# Editing a minibinder against dihydroneopterin aldolase

The target is dihydroneopterin aldolase from Rhodospirillales.

Target sequence: MRISEATLVLRGFEVQASIGIHDFEKAAPQRLLIDIELTLNSAARPEADHIDHVVDYDFLRTETAKLLTARHYELQETLCHDIAEFCLARSEVRHVSVYSRKPDVYPDCESVGFRLMASK

Starting binder: SEAQYQAALRRRRAVQVAVFGLQKIEVANGSLTPAEARAYREGIAELDELQRKIRRLAREMQQ

Here is the predicted structure of the unmutated complex.
């Protein structure tokens, strides 16, 4: 078997965020749901079942939380851009998809969000 | 009712502030204590319940 492409998926990562341009968004944090998909350079078969042969998804959770606690973001676009940047800084990542959404803004919408895709 | 809706919004805001505070602690310290982790999980669960309640109340007020 030859693996042509592999994707790491973090889906529905729930965090609290100070984000948005409206007064009510600047006054209190809100829930944010984040999906990150990383397409990896290496599709080589692992020699053994070891964690050091895969990208650490805990890194994604930790770095995203750091971004969100360091500042207020006005736009989801800026947050998604920052997430994509730290993902693409890793040598093993070829392509990234980031989708951020606010589930609590409108009672008649499931969420409002922004998605971007980027590659090296 | 309008009163129930506004009360739910106020409670959600209070829980959002508390959960964000715990998230900041986790980022700063690398972990939460067992008590803080329980408070975080309970807060997240309450936010889920509140969002369902808020959506229900909003729909009822449209009728």
């Amino acid at each position: 078997m030859r693996i042509s492409e592999a994707t790491l998926v973090l889906r529905g990562f729930e965090v609290q965020a100070s984000i948005g341009i409206h007064d009510f968004e600047k006054a209190a944090p809100q829930r944010l749901l984040i999906d990150i998909e990383l397409t990896l350079n290496s599709a080589a078969r692992p020699e053994a079942d070891h964690i050091d042969h895969v990208v650490d998804y805990d890194f994604l959770r930790t770095e995203t939380a750091k971004l969100l606690t360091a500042r207020h973001y006005e736009l989801q676009e800026t947050l998604c851009h920052d997430i994509a940047e730290f993902c693409l800084a890793r040598s093993e990542v070829r392509h990234v998809s980031v989708y951020s959404r606010k589930p609590d803004v409108y009672p008649d919408c499931e969420s409002v969000g922004f998605r971007l895709m980027a590659s090296k | 009712s309008e009163a129930q809706y506004q009360a739910a919004l106020r409670r959600r805001r209070a829980v959002q502030v508390a959960v964000f505070g715990l998230q900041k602690i986790e980022v700063a310290n690398g972990s939460l204590t067992p008590a803080e982790a329980r408070a975080y999980r309970e807060g997240i669960a309450e936010l889920d319940e509140l969002q369902r309640k808020i959506r229900r109340l909003a729909r009822e007020m449209q009728q």

Every structure and every change in binding described here is a computational prediction, with no measurement to confirm it.

## Around the target's Pro29, Glu14 and Pro107

Here is what Arg13→Pro and Gln16→Met do to the starting binder: they leave its predicted affinity about the same. Both sit in helix 1. Pro13 keeps only a trace of the arginine's contact with target Ala28. Met16 still lies against target Pro29 and also reaches Gln30 and Asp104, while binder Val17 meets Pro29 too. The extra contact brings no net gain, so the starting design remains the running best.

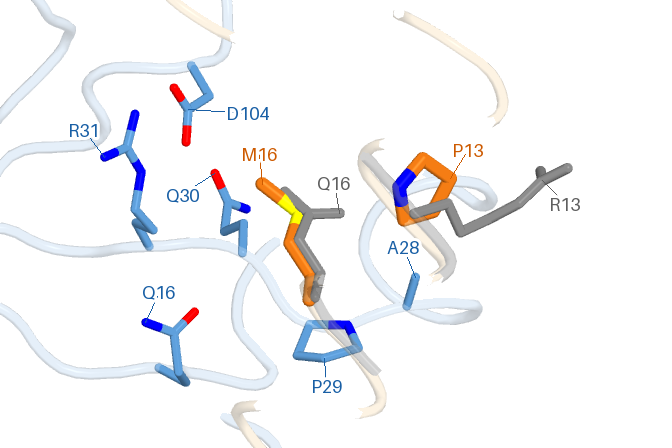
Gln16→Met and Arg13→Pro near target Ala28, Pro29, Gln30 and Asp104, with old side chains in gray, new ones in orange and target residues in blue. Only one of the repeated predictions is pictured each time, with dashes for its possible hydrogen bonds; the text follows the consensus of the predictions, so the two can differ.

Computationally, the design carrying Ile44→Arg and Ala58→Trp binds more favorably than the running best. In helix 2, Ile44 offers only hydrocarbon to the acidic target Glu14, whereas Arg44 keeps the contact and adds a salt bridge. Further along, Ala58 touches target Pro107, and the broad tryptophan ring extends that contact to Asp108. Either edit could explain the gain, which comes even though binder Arg55 loses its hydrogen bond to the Pro107 backbone. Both edits are carried forward.

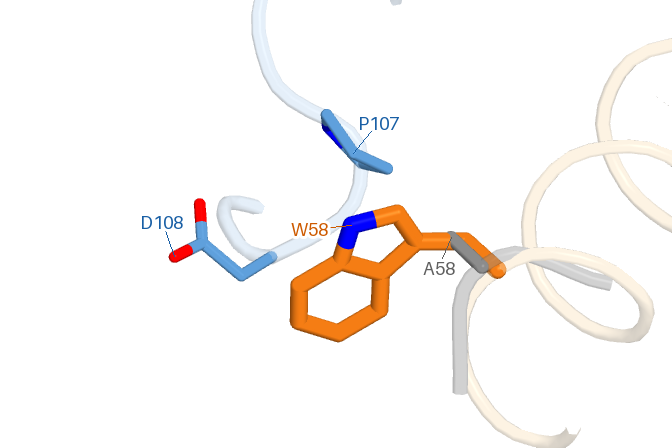
Ala58→Trp beside target Pro107 and Asp108.

With Val19→Thr and Arg55→Met, the complex is predicted to form about as readily as before. Threonine resembles valine in shape and keeps its place in helix 1 against target Gln16. Arg55 hydrogen-bonds to the backbone of a target loop at Pro103, Cys109 and Glu110; methionine cannot, and rests against Pro107 instead. That nonpolar contact may offset the loss, as may the easing of a close approach between the negative charges of binder Asp48 and target Glu14. Neither edit is kept.

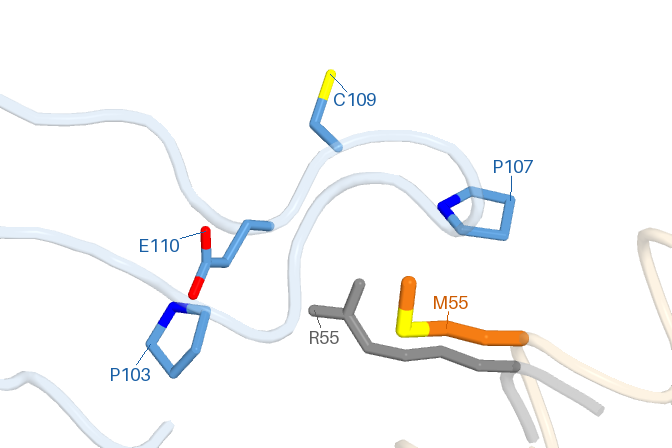
Arg55→Met with target Pro103, Pro107, Cys109 and Glu110.

## The middle of helix 1 and the target's Gln16

The Phe20→Leu and Arg55→Lys design shows reduced predicted binding. Binder Phe20 spans target Gln16, Pro29 and Thr69, linking a strand, a loop and a helix, but the smaller leucine loses Thr69. Lys55 keeps the positive charge yet gives up arginine's backbone hydrogen bonds and only grazes target Cys109. Charge alone seems unable to hold those contacts, though either edit could account for the decline. The running best stands.

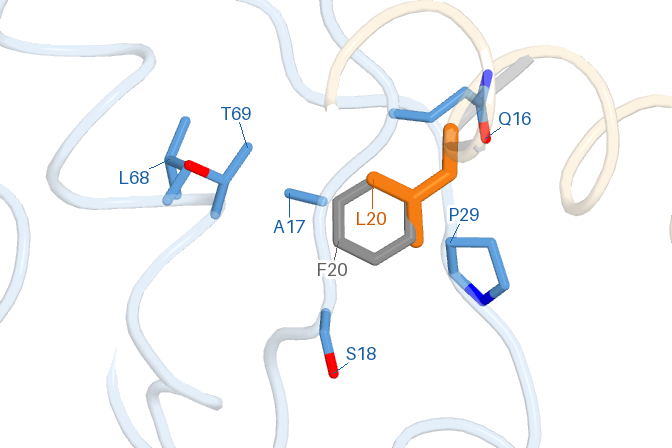
Phe20→Leu among target Gln16, Pro29 and Thr69.

Together, Phe20→Ile and Trp58→Val appear to impair predicted binding severely. Both replace an aromatic ring with a smaller, β-branched side chain: one ring lay against target Gln16, Pro29 and Thr69, the other against target Pro107 and Asp108. The edited binder cannot be placed reliably on the target, so there are no new contacts to interpret. Lost aromatic surface is a plausible cause, and the pair is dropped.

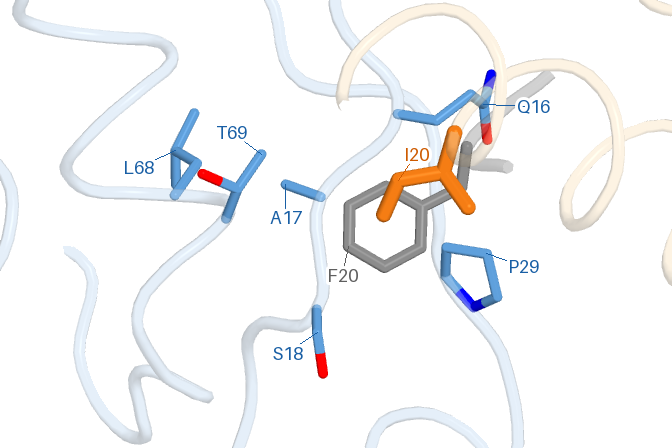
The site of Phe20→Ile, with target Gln16, Pro29 and Thr69.

For Gln23→Glu, predicted binding is lower. Binder Gln23, in helix 1, lies along target Gln16 and hydrogen-bonds to its backbone. The modelled glutamate keeps both interactions and also touches target Val15, so its contacts do not explain the result. One possibility is that a charged carboxylate pays more than a neutral amide for giving up water at this strand. Gln23 stays.

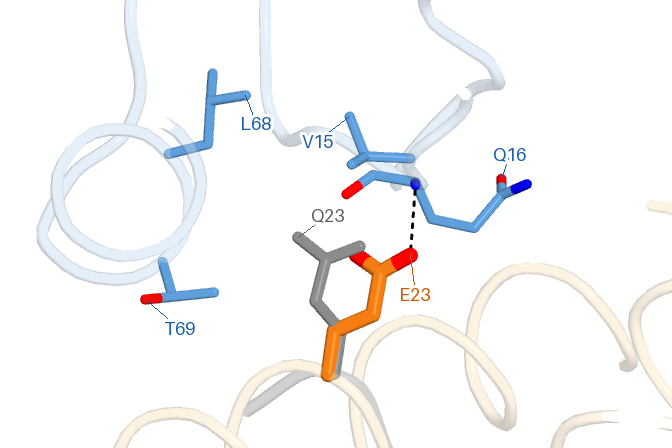
Gln23→Glu near target Val15, Gln16, Leu68 and Thr69.

What Phe20→Leu and Arg55→Phe do to this binder is lower its predicted affinity. Leu20 again falls short of target Thr69. Phe55 leans on target Pro107 but has no donors to replace arginine's bonds to the loop, and binder Gln51 also loses its hydrogen bond to the target Pro103 backbone. With contacts lost on both helices, the cost cannot be assigned to one edit. Neither is kept.

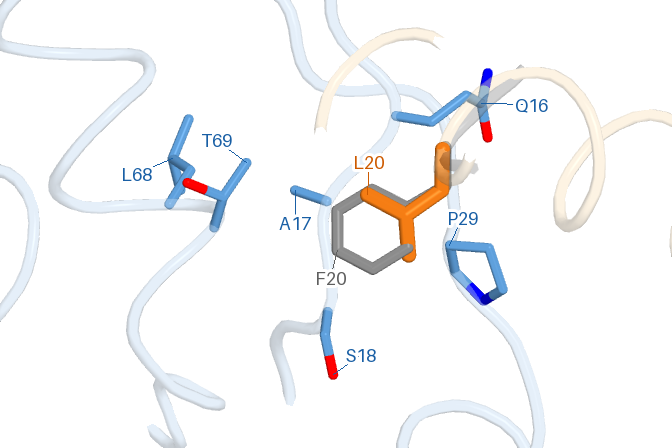
Phe20→Leu facing target Gln16, Ser18, Pro29 and Thr69.

## The target's Asp104 and the helix bearing Thr69

In the computation, the binder carrying Val19→Thr and Gln51→Asn binds comparably to the running best. Thr19 preserves valine's contact with target Gln16. In helix 2, the shorter Asn51 still hydrogen-bonds to target Asp104 but no longer to the Pro103 backbone. New bonds elsewhere may compensate: binder Gln16 reaches the backbone of target Pro29, and binder Arg55 that of target Pro107. The running best is unchanged.

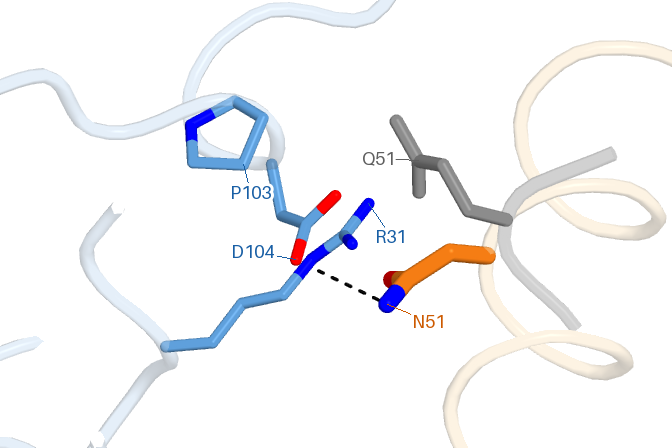
Gln51→Asn beside target Arg31, Pro103 and Asp104.

After Arg13→Phe and Val27→Trp, the complex is expected to form less readily. Phe13 touches target Ala28, as arginine does. The bigger rearrangement is further along helix 1, where Val27 fits against Ala65, Lys66 and Thr69 of the target helix. Tryptophan keeps Ala65 but trades the others for target Val15 and Leu68, and binder Lys24 loses Thr69. The bulky ring may disturb a fit that suits valine, although it is not tested alone. Both edits are set aside.

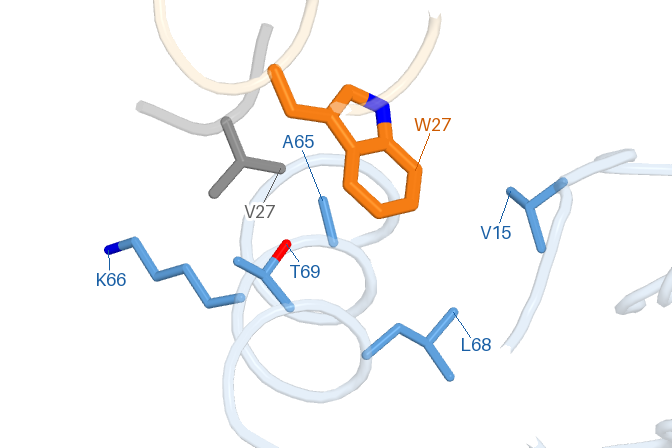
Val27→Trp with target Val15, Ala65, Lys66, Leu68 and Thr69.

## Helix 2 along the Pro103–Glu110 loop

The design with Arg44→His and Arg55→Ile shows weaker modelled binding. His44 stays against target Glu14, but a hydrogen bond replaces the salt bridge, as one expects of a mostly neutral side chain. Ile55 loses arginine's bonds to the loop backbone and makes only glancing contact with target Pro107. Binder Gln51 also lets go of target Pro103. Both sites may contribute to the loss, and the arginines remain.

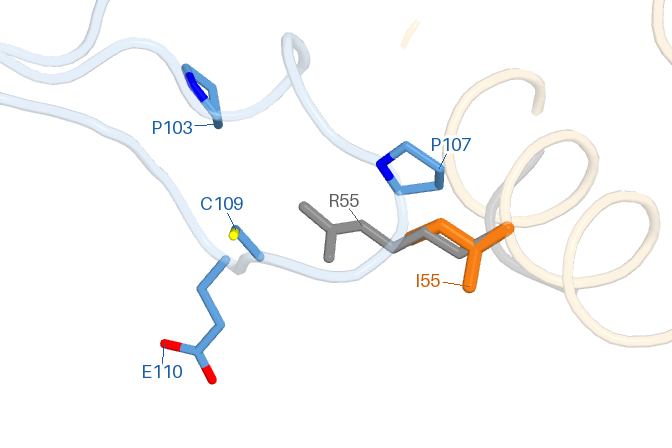
Arg55→Ile near target Pro103, Pro107, Cys109 and Glu110.

Arg55→Met combined with Trp58→Phe appears, in the prediction, to impair binding. Met55 again exchanges backbone hydrogen bonds for contact with target Pro107, while Phe58 touches target Pro107 and Asp108 as tryptophan does. Since Met55 is tolerated alongside Thr19, the smaller ring at 58 may be the liability, or Thr19 may have masked a cost of methionine. The contacts do not settle this, and neither edit is carried forward.

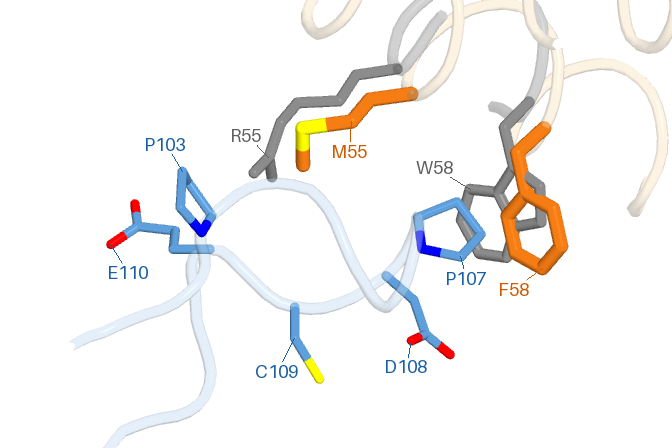
Arg55→Met and Trp58→Phe along target Pro103 and Pro107 through Glu110.

For Arg13→Tyr with Arg55→Gln, computed binding is lower. Tyr13 maintains the contact with target Ala28. Glutamine can donate hydrogen bonds, but it is shorter than arginine, and here it merely brushes target Pro107 and Cys109 without bonding to the loop. Binder Lys24 also parts from target Thr69. The looser hold on the loop is a reasonable explanation, though not an isolated one. The running best stays.

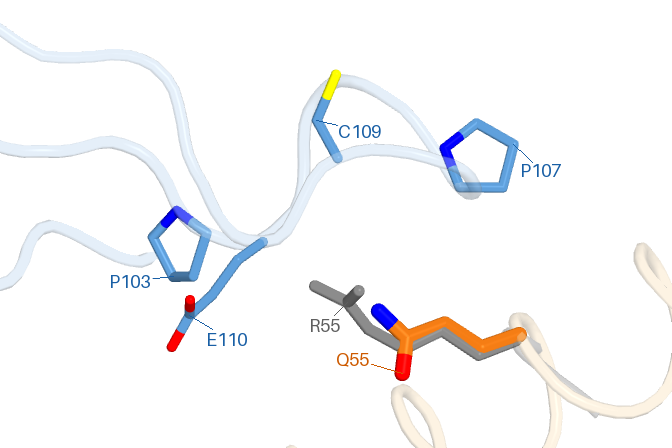
Arg55→Gln beside target Pro103, Pro107, Cys109 and Glu110.

## The surface between target Pro29 and Thr69

The effect of Tyr5→Leu and Phe20→Ile on this binder is a large drop in predicted affinity. Tyr5, early in helix 1, only skims target Pro107, whereas Phe20 lies against target Gln16, Pro29 and Thr69. No dependable bound arrangement emerges for this design, and it is dropped. Both designs containing Ile20 fare this way, which suggests that a β-branched side chain substitutes poorly for the ring, although each also carries another edit.

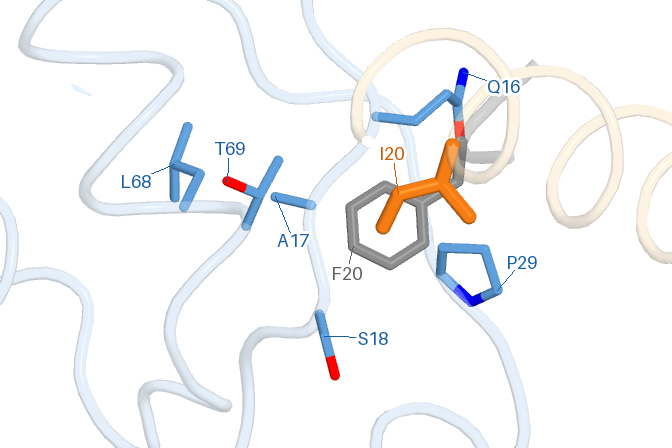
Phe20→Ile in the vicinity of target Gln16, Pro29, Leu68 and Thr69.

Computationally, the binder with Phe20→Leu and Arg55→Ile binds less favorably than the running best. Leu20 once more keeps target Gln16 and Pro29 while losing Thr69. Ile55 finds no lasting contact in place of arginine's backbone bonds, and its neighbors loosen too: binder Gln51 loses target Pro103, and binder Trp58 loses target Asp108. Added contacts along target Val15 and Gln16 apparently do not make up the difference. Neither edit is kept.

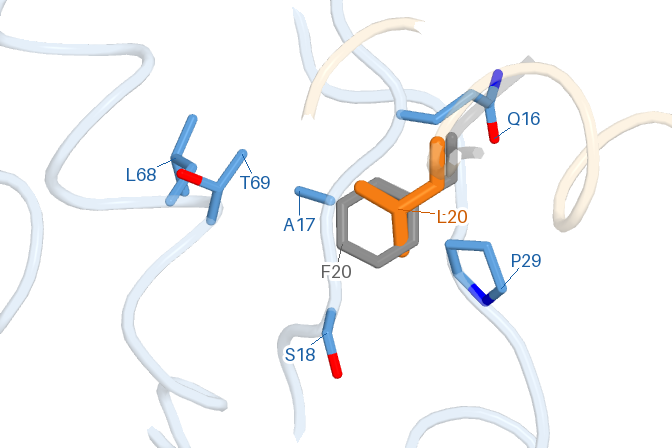
Phe20→Leu with target Gln16, Ala17, Pro29 and Thr69.

## Polar contacts at the target's loops and strands

With Arg13→Pro and Gln51→Arg, the complex is predicted to form more readily. Binder Gln51 hydrogen-bonds to target Asp104 and the Pro103 backbone. The longer, charged Arg51 keeps the Pro103 bond, reaches the backbone of target Glu110, and forms salt bridges with Asp104 and Glu110. Binder Arg55 rearranges, trading its backbone bonds at Pro103 and Glu110 for a bond at Pro107 and a salt bridge with Glu110.

Matching the loop's negative charge probably outweighs bringing Arg51 close to the positive target Arg31. Pro13 has little contact left with target Ala28, and its own effect is not isolated. Both edits enter the running best.

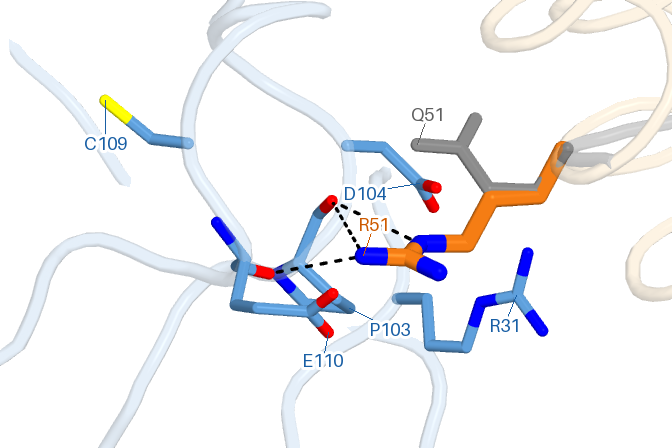
Gln51→Arg among target Arg31, Pro103, Asp104 and Glu110.

The Gln16→Asn design shows greatly improved predicted binding. The binder's glutamine simply rests against target Pro29. Asparagine, shorter by a methylene group, keeps that contact, hydrogen-bonds to the Pro29 backbone, and both touches and hydrogen-bonds to target Gln16. Binder Arg12 also settles against target Asp104, and binder Leu47 against target Arg31. This edit comes alone, so the gain belongs to it, probably because the shorter chain holds its amide where partners are available. Asn16 is carried forward.

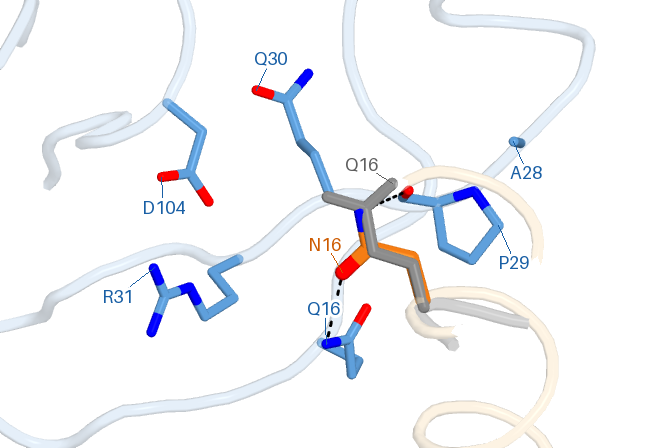
Binder Gln16→Asn near target Gln16, Pro29, Arg31 and Asp104.

Asn16→Ser together with Arg44→Asn appears to impair computed binding. Ser16 still hydrogen-bonds to target Gln16 and touches Pro29, but its small hydroxyl loses the bond to the Pro29 backbone. Asn44 gives up the salt bridge and has only faint contact with target Glu14, Gln16 and Arg31. Each edit removes a polar interaction, so either may be responsible. Neither is kept.

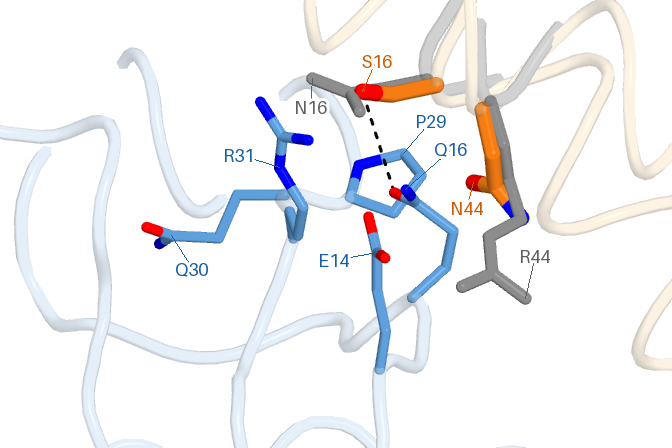
Asn16→Ser and Arg44→Asn with target Glu14, Gln16, Pro29 and Arg31.

## The whole interface

The best design overall carries Arg13→Pro, Gln16→Asn, Ile44→Arg, Gln51→Arg and Ala58→Trp. It is predicted to bind far better than the start, and its interface is modelled with confidence.

Final binder: SEAQYQAALRRRPAVNVAVFGLQKIEVANGSLTPAEARAYREGRAELDELRRKIRRLWREMQQ

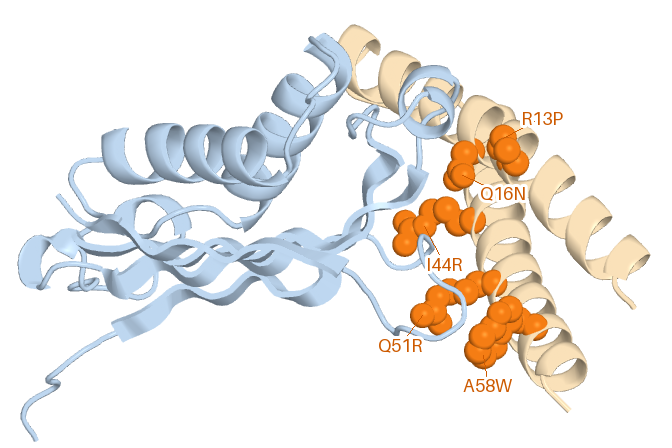
The final complex, with the target in pale blue, the binder in pale orange and side chains that differ from the start as orange spheres.

On helix 1, the predictions favor side chains of closely matched size. The clearest case is Asn16, whose short amide links target Gln16 to the Pro29 backbone. They also favor aromatic Phe20 across target Gln16, Pro29 and Thr69, neutral Gln23 beside the target strand, and compact Val27 against the target helix. Binder position 19 appears to accept either valine or threonine.

On helix 2, they favor long, positive side chains facing the target's acids: Arg44 at Glu14, and Arg51 and Arg55 at the Pro103–Glu110 loop, where arginine can both pair with a charge and bond to the backbone. Binder Trp58 adds a broad ring over target Pro107 and Asp108.

The predictions argue against a negative charge at binder position 23 and, less directly because the edits come in pairs, against leucine and especially isoleucine at 20, a bulky ring at 27, shorter neutral residues at 44 and smaller side chains at 58. Replacing Arg55 usually accompanies weaker predicted binding, with methionine tolerated in only one pairing.